The target was a dTTP/UTP pyrophosphatase from Bacillaceae, or possibly one domain of that enzyme. Its site combined a stretch of strand with neighbouring helices and loops, presenting both hydrophobic and charged side chains.

Target sequence: MTQLILASSSPRRRDLLEQVNISYETRKQHVDESKMTCRSPRAYVQALAELKARSVPFSVDNEVIISADTVVSFEEQVLGKPKSRKEAFDMLSMLSGNIHKVYTGVTIRSAEQETSFVEKTTVEFWPLTKDEINEYLDSEEPYDKAGAYGIQSSGAIFVKEIKGDYYNVVGLPLSRVVRSLRSYGIFPNLSQPEHKVTGN

The binder was a nanobody of 118 residues, with this starting sequence: QVQLVESGGGLVQPGGSLRLSCVDSRSIFQFGTMNWYRQAPGKERELVAALSSDGTTKYADSVKGRFTISRDNAKNTVYLQMRDLKPEDTAVYYCNLDFPWFLFGDPWGQGTQVTVSS

The two are predicted to dock like this:
């Protein structure tokens, strides 16, 4: 009866919800992110997730809207996506052998209530050689990702250690989200045998 | 967040020289573009010189050939060497470290005053 609406265009967030058999529909959200004036990565990502969730109107009774936003942070600076190979090289060189943080802000709201939180994961990179970085940058993966890497694919080889939720780095702190959705009456579809979400 | 600290300004006669310094203690210093801006009374802040992380320089036409930007990565310091100073160079000079991939820039510091008069 309750319908989950994902207010995100991220394919990775869709994949994560499907991984745990949560039914959802997507809905477009229209926000002007340039209006964000946050002083910290945590506050920025929280405010952005809240703005995105609140921008999506309810269309029928008993809808629950979830939005999320993910940033990569180094020394309290928020990293964007690289606009060139040189920017990607410089980003990865900066992260090489260092610890950075990934923050995901999540906002869940219904007509009756709203929940907002931020999940932090710490990620440490191996020291990277210039050859390693250049080989990775020959792929298409770096250029649509904050911090110029993705942990699920080829970028996995850069990671020495994480502290916290791995799925948070992918784009959604999945277990915490699942637990938060319980108070909205949304559960994994584990009671229906052999069902799979198709159409990736 | 640590601000860049400008120094080296002062009063100088026309034709004189000054060397401005800008120090940043952050580990990210070497990856940024270092800029010098100036703002004369009642005017907009204008870019004077830029030094990219790859060593590329850019200068405003009004200072070309007279000003030189350089950096010392070991000291986390950028310099603006100003020669043949003119009264129109009178302004507060600000440095700024810019990273195109960071979403937010640093706040402006207090700057350092350069006054060129007899």
């Amino acid at each position: 009866m309750t319908q989950l609406i994902l207010a995100s265009s991220s394919p990775r967030r869709r994949d994560l919800l499907e991984q745990v058999n949560i039914s959802y529909e997507t809905r477009k959200q229209h926000v002007d992110e340039s209006k964000m004036t946050c002083r910290s990565p945590r506050a920025y990502v929280q405010a952005l997730a809240e703005l995105k969730a609140r921008s999506v109107p309810f269309s029928v009774d008993n809808e629950v809207i979830i939005s999320a936003d993910t940033v990569v942070s180094f020394e309290e600076q928020v990293l964007g996506k690289p606009k060139s190979r040189k920017e990607a090289f410089d980003m990865l060189s900066m992260l090489s052998g260092n610890i950075h943080k990934v923050y995901t802000g999540v906002t869940i709201r219904s007509a009756e209530q709203e929940t907002s939180f931020v999940e932090k994961t710490t990620v440490e990179f191996w020291p990277l050689t210039k050859d390693e970085i250049n080989e990775y940058l020959d792929s298409e993966e770096p250029y649509d990702k904050a911090g110029a890497y993705g942990i699920q694919s080829s970028g996995a080889i850069f990671v020495k250690e994480i502290k916290g939720d791995y799925y948070n780095v992918v784009g959604l702190p999945l277990s915490r989200v699942v637990r938060s959705l319980r108070s909205y009456g949304i559960f994994p579809n584990l009671s229906q045998p052999e069902h799979k979400v198709t159409g990736n | 967040q640590v601000q860049l600290v400008e120094s080296g300004g002062g009063l100088v006669q026309p034709g004189g020289s000054l060397r401005l310094s800008c120090v940043d203690s952050r580990s990210i210093f070497q990856f940024g573009t270092m800029n010098w801006y100036r703002q004369a009374p009642g005017k907009e802040r204008e870019l004077v010189a830029a030094l990219s992380s790859d060593g590329t320089t850019k200068y405003a036409d009004s200072v070309k050939g007279r000003f030189t930007i350089s950096r010392d990565n070991a000291k986390n310091t950028v310099y603006l060497q100003m020669r043949d100073l003119k009264p129109e160079d009178t302004a507060v000079y600000y440095c700024n470290l810019d990273f195109p991939w960071f979403l937010f820039g640093d706040p402006w510091g207090q700057g350092t005053q350069v006054t060129v008069s007899s």

Residues are numbered sequentially along each chain, not by an antibody scheme. All structures and binding effects described here came from computation rather than measurement.

At the start, the binder's CDR3 lay along the target's Gln77 to Gly80, CDR1 reached the target's Phe74, Glu75, Ser93 and Met94, and CDR2 met its Lys86. Each step mutated the best design so far, called the reference, and was compared with it.

## Step 1: S53D+W101K

The prediction was that S53D+W101K greatly weakened binding. In the reference, the binder's Ser53 hydrogen-bonded to the target's Lys86, while its Trp101 rested on Glu87, Asp90 and Met91 and made a backbone hydrogen bond with Gly80. The variant had no reliable pose. Lysine might seem suited to those acidic neighbours, but it lacks tryptophan's broad packing face; neither mutation could be blamed separately.

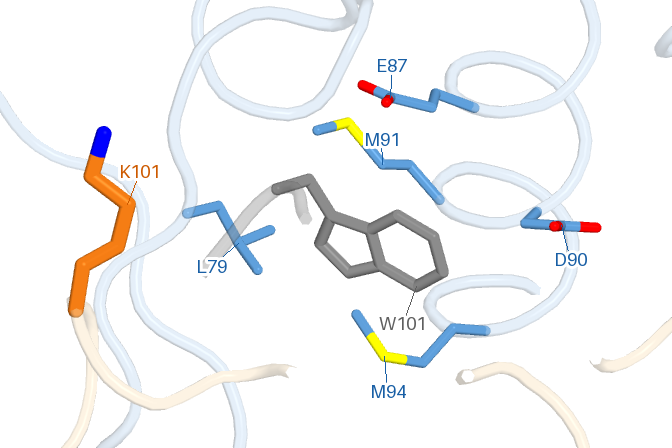
W101K, laid onto the earlier design's pose near the target's Glu87, Asp90 and Met91, with the old side chain gray, the new one orange and target residues blue. Only one of the repeated predictions is pictured each time, with dashes for its possible hydrogen bonds; the text follows the consensus of the predictions, so the two can differ.

## Step 2: R26L+I28F+L103I+F104H

In the modelled complex, R26L+I28F+L103I+F104H sharply reduced affinity. The binder's Ile28 had leaned on the target's Phe74 and Met94, and its Leu103 and Phe104 on Tyr44 and Val78; its Arg26 had only grazed Gln77. No dependable pose emerged, perhaps because added bulk, altered branching and a polar ring together disturbed two hydrophobic patches.

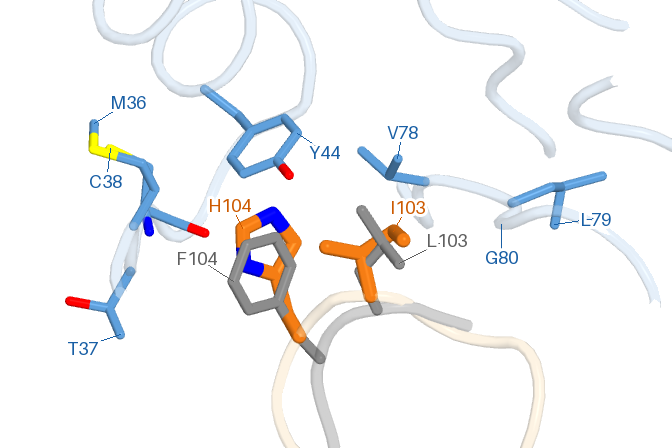
F104H and L103I beside the target's Tyr44, Val78 and Leu79.

## Step 3: F31V+S53K+D54E+W101R

With F31V+S53K+D54E+W101R, the binder was predicted to bind more loosely. Its Val31 scarcely reached the target's Met94, where phenylalanine had covered both Ser93 and Met94. The binder's Lys53 formed a salt bridge with Asp90 but approached the like-charged Lys86, which Glu54, like the aspartate before it, only brushed. Its Arg101 kept the Gly80 bond and added one to the backbone of Lys81, yet sat near the positive Lys83. Lost aromatic surface and repulsion plausibly outweighed the gains, which included the binder's Phe99 settling on Asp90, Met91 and Met94.

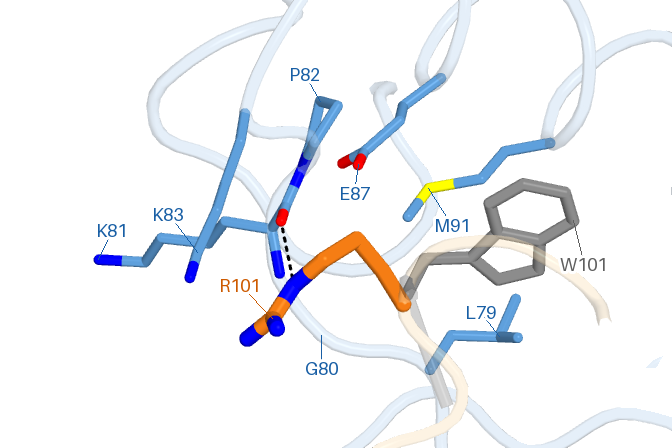
W101R among the target's Gly80, Lys81, Lys83, Glu87 and Met91.

## Step 4: I28V

Following I28V, the binder was expected to bind about as tightly as the reference. Valine in CDR1 met the target's Phe74 and Met94 just as isoleucine had, and the binder's Phe31 picked up contact with Asp90. Isoleucine's extra carbon seemed dispensable, and the starting design remained the reference.

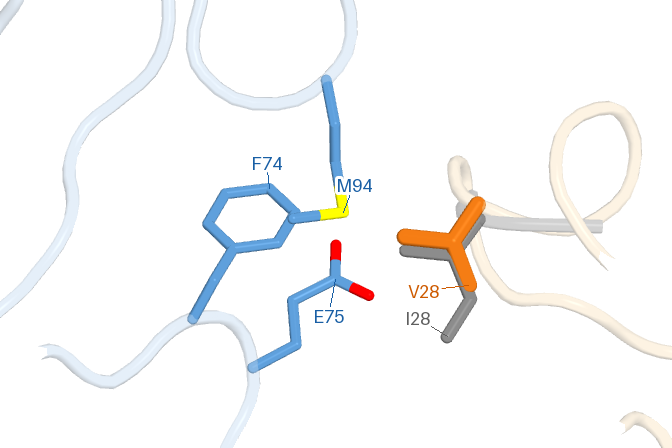
I28V near the target's Phe74, Glu75 and Met94.

## Step 5: F29S+P100K+F104L+D106N

F29S+P100K+F104L+D106N moved predicted affinity upward, and the variant became the reference. The binder's Leu104 kept phenylalanine's contacts with the target's Tyr44 and Val78 and added Ser40, Pro41 and Gln77. The backbones of Leu104 and Gly105 now hydrogen-bonded to Gln77. The binder's Arg26 also gained a salt bridge with Glu75 and its Leu103 reached Leu79, although its Ile28 left Phe74.

Binder positions 29, 100 and 106 had little or no target contact before or after. A smaller, flexible leucine may have let CDR3 seat more closely, but the gain belonged to the four mutations together.

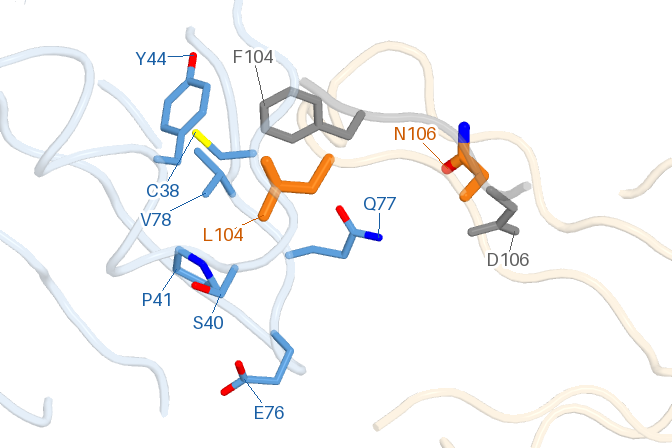
F104L and D106N by the target's Ser40, Pro41, Tyr44, Gln77 and Val78.

## Step 6: W101M

In the W101M variant, the binder's computed hold on the target was weaker. Methionine touched the same target residues as tryptophan (Leu79, Glu87, Asp90, Met91 and Met94) and kept the backbone bond with Gly80, so the contacts alone did not explain the loss. A rigid, broad indole probably filled this surface better than a slender chain.

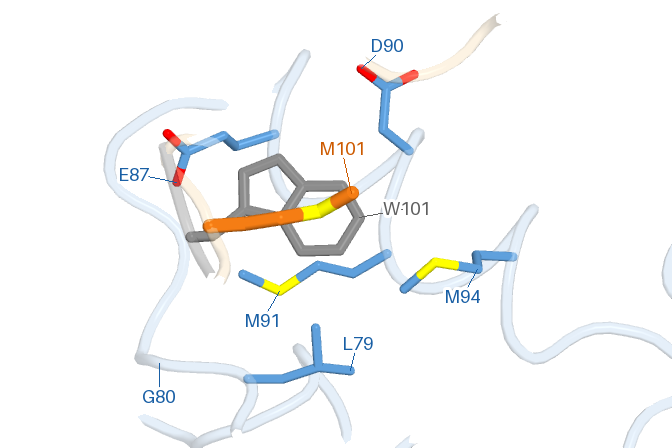
W101M against the target's Leu79, Glu87, Asp90, Met91 and Met94.

## Step 7: F102Y+L103D+L104F+G105S

The expectation for F102Y+L103D+L104F+G105S was much weaker binding. These binder positions had run along the target's strand, with Phe102 on Gln77, Leu79 and Met94, and Leu103 bonded backbone to backbone with Val78. The variant could not be placed with confidence. A carboxylate beside the target's Val78 and Leu79 was a likely liability, though it was never tested alone.

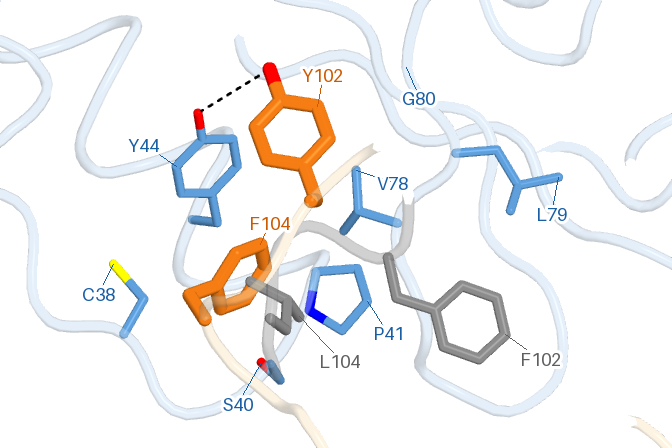
L104F and F102Y near the target's Pro41, Tyr44, Val78 and Leu79.

## Step 8: F31V+S53Y+D54P+F99P

For the complex as modelled, F31V+S53Y+D54P+F99P was strongly affinity-reducing. The binder's Phe31 had covered the target's Ser93 and Met94, its Ser53 and Asp54 had met Lys86, and its Phe99 had skimmed Met94. The pose became uncertain. Besides the changes in side-chain size, the prolines, which restrict the backbone, may have distorted CDR2 and CDR3.

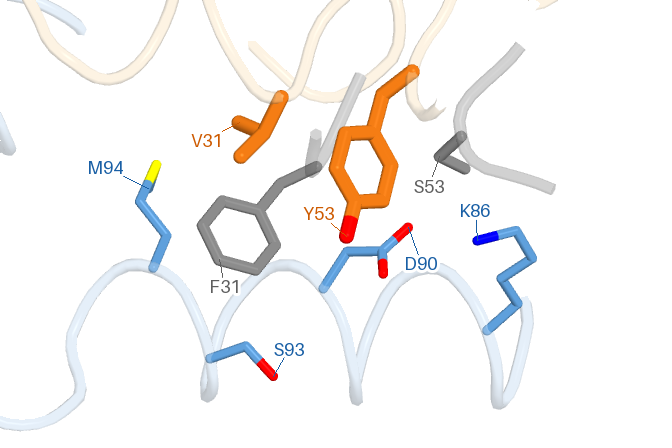
F31V and S53Y near the target's Lys86, Asp90, Ser93 and Met94.

## Step 9: F31P+F99Y+F102V+N106T

As for F31P+F99Y+F102V+N106T, the binder was predicted to bind far more loosely, with no trustworthy pose. Its Phe99 and Asn106 had been marginal contacts, but Phe31 and Phe102 had both lain against the target's Met94. Removing these two rings at once probably left that hydrophobic patch poorly covered.

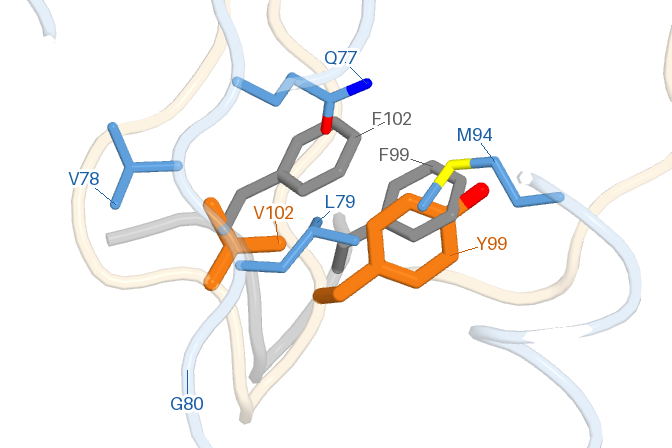
F102V and F99Y by the target's Gln77, Leu79 and Met94.

## Step 10: I28T+G105V

After I28T+G105V, the binder was expected to bind less tightly. Its polar Thr28 only brushed the target's Phe74, Glu75 and Met94, whereas isoleucine had packed against Met94. Its Val105 lost the backbone bond to Gln77, perhaps because valine cannot adopt all of glycine's conformations. A new hydrogen bond from the binder's Asn106 to Gln77 apparently did not compensate.

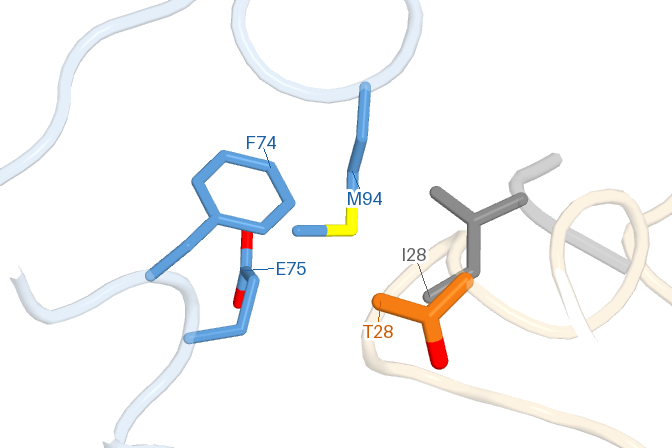
I28T beside the target's Phe74, Glu75 and Met94.

## Step 11: R26S+I28V

R26S+I28V shifted computed affinity upward, and both mutations were carried forward. The binder's Ser26 stayed against the target's Glu75, exchanging arginine's salt bridge for a hydrogen bond, while its Val28 kept Met94 and regained Phe74. Shorter side chains may have let CDR1 settle closer. I28V alone had been neutral, but on an earlier reference, so the credit could not be divided.

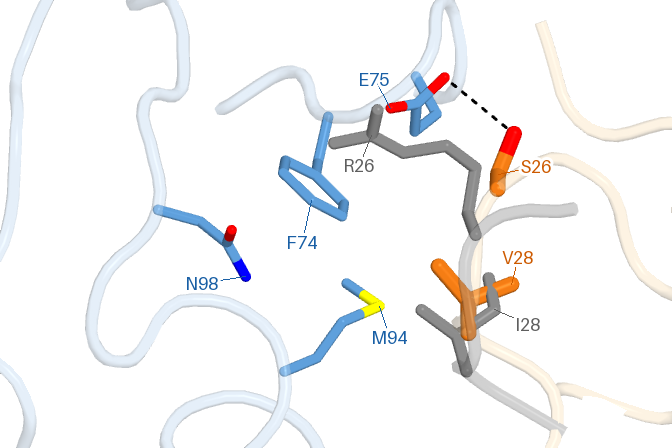
I28V and R26S near the target's Phe74, Glu75 and Met94.

## Step 12: M34N

With M34N, the binder's predicted hold was stronger, and this variant became the reference. Neither methionine nor asparagine at this CDR1 position touched the target consistently, so the contacts offered no explanation. An indirect effect on loop shape was possible.

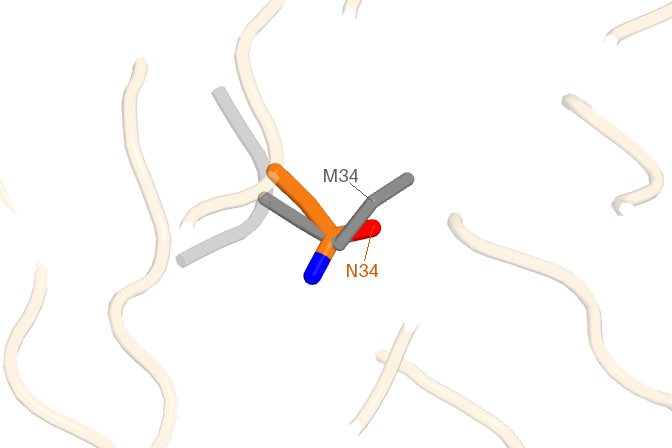
M34N in the binder, with no target residue close enough to be drawn.

## Step 13: S53D+W101M

The forecast was that S53D+W101M weakened binding greatly. The binder's Ser53 had by now been hydrogen-bonding to both Lys86 and Asp90 of the target. Aspartate made a salt bridge with the former but faced the like charge of the latter, mirroring lysine's problem in step 3. The binder's Met101 lost Glu87, Met94 and the Gly80 bond, and its Leu104 came away from Gln77. The drop exceeded that of W101M alone, though from a different reference.

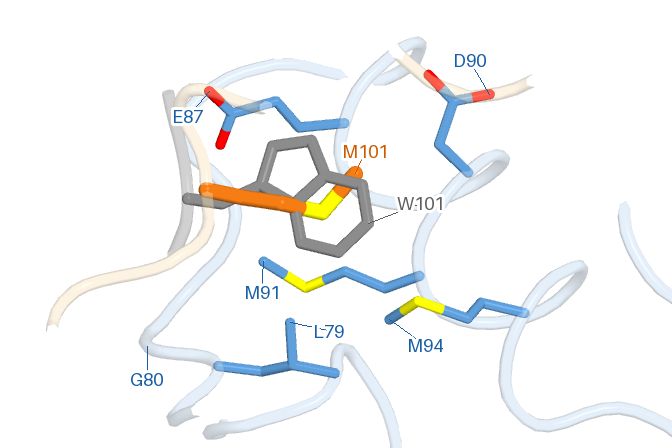
W101M near the target's Leu79, Gly80, Asp90 and Met91.

## Step 14: F31M+W101Y+L104V+G105S

In the computed complex, F31M+W101Y+L104V+G105S was a severely affinity-reducing change, leaving no credible pose. It shrank the binder's ring on the target's Met91, removed the one on Ser93, shortened the side chain against Tyr44 and replaced the glycine bonded to Gln77. Individually modest changes may have added up across the interface.

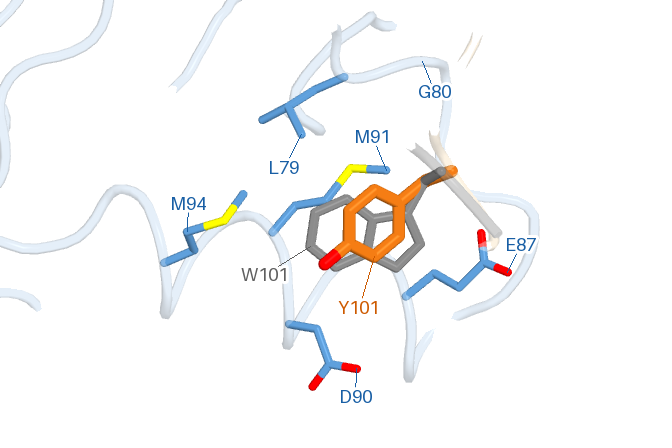
W101Y among the target's Leu79, Glu87, Asp90, Met91 and Met94.

## Step 15: S26M+F31K

The S26M+F31K binder was predicted to bind much more loosely, and its placement was unresolved. Methionine lacked the hydroxyl that the binder's Ser26 could offer the target's Glu75, and lysine put a charge where Phe31 had covered Ser93 and Met94. Either could have contributed.

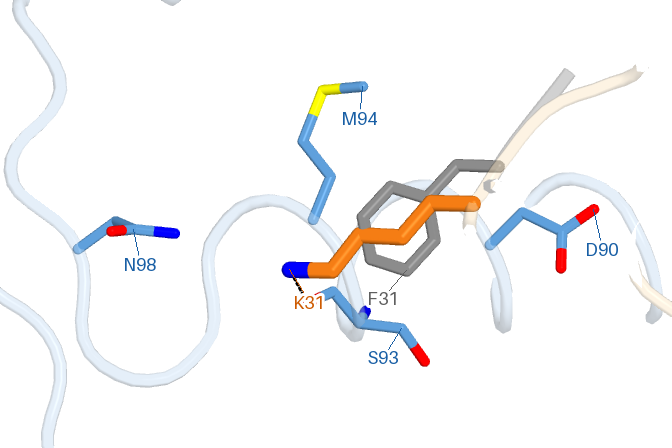
F31K near the target's Asp90, Ser93 and Met94.

## Step 16: L103M

Following L103M, predicted binding was about as tight as that of the reference, which was retained. The binder's Met103 gave up the target's Tyr44 and Leu79 but kept Val78, Gly80 and the backbone bond with Val78. Here the main-chain pairing seemed to matter more than the exact hydrophobic shape.

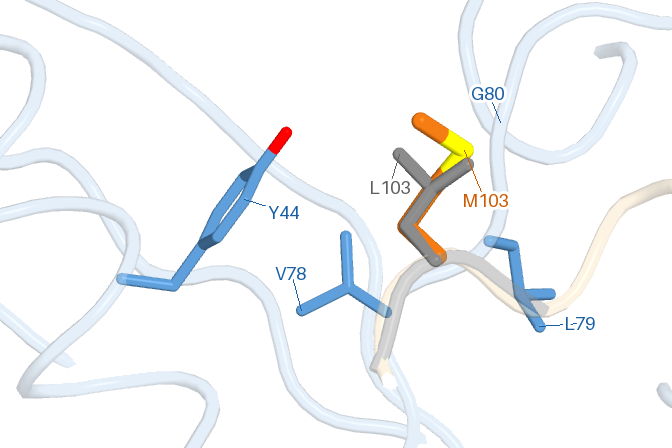
L103M beside the target's Tyr44, Val78, Leu79 and Gly80.

## The final design

The best design was that of step 12, carrying R26S+I28V+F29S+M34N+P100K+F104L+D106N. It had a confidently modelled interface and was predicted to bind far better than the starting design.

Final sequence: QVQLVESGGGLVQPGGSLRLSCVDSSSVSQFGTNNWYRQAPGKERELVAALSSDGTTKYADSVKGRFTISRDNAKNTVYLQMRDLKPEDTAVYYCNLDFKWFLLGNPWGQGTQVTVSS

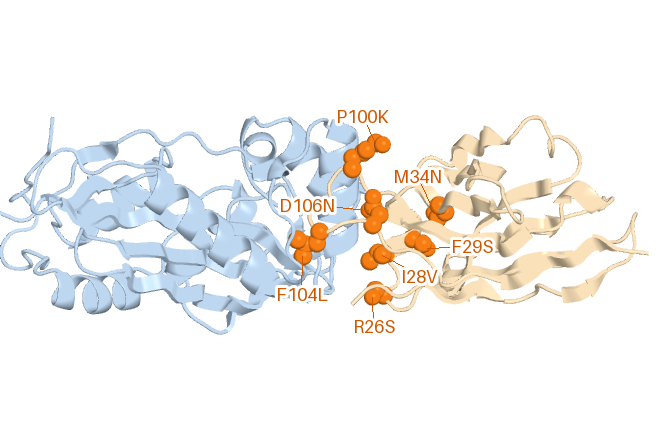
The whole final complex, with the target pale blue, the binder pale orange and the side chains that differ from the start as orange spheres.

## What the target wanted

The predictions favored a hydrophobic CDR3 held to the target's Gln77, Val78 and Gly80 by backbone hydrogen bonds. Tryptophan at binder position 101, spread over the target's Leu79 and the helix from Glu87 to Met94, outperformed even methionine. The best design paired it with phenylalanine at 102, leucine at 103 (methionine was tolerated), leucine at 104 against Pro41 and Tyr44, and glycine at 105.

In the binder's other loops, the models favored a small hydrophobe at 28 and phenylalanine at 31 around the target's Met94, serine at 26 beside Glu75, and a neutral serine at 53 between Lys86 and Asp90. Asparagine at 34 helped without steady contact.

The changes to avoid, judged mostly from combined mutations, were removing the binder's aromatic rings at 31, 101 and 102, putting charges on hydrophobic patches, and replacing its Gly105. A salt bridge from position 53 also appeared a poor bargain, since either charge met a like charge next door.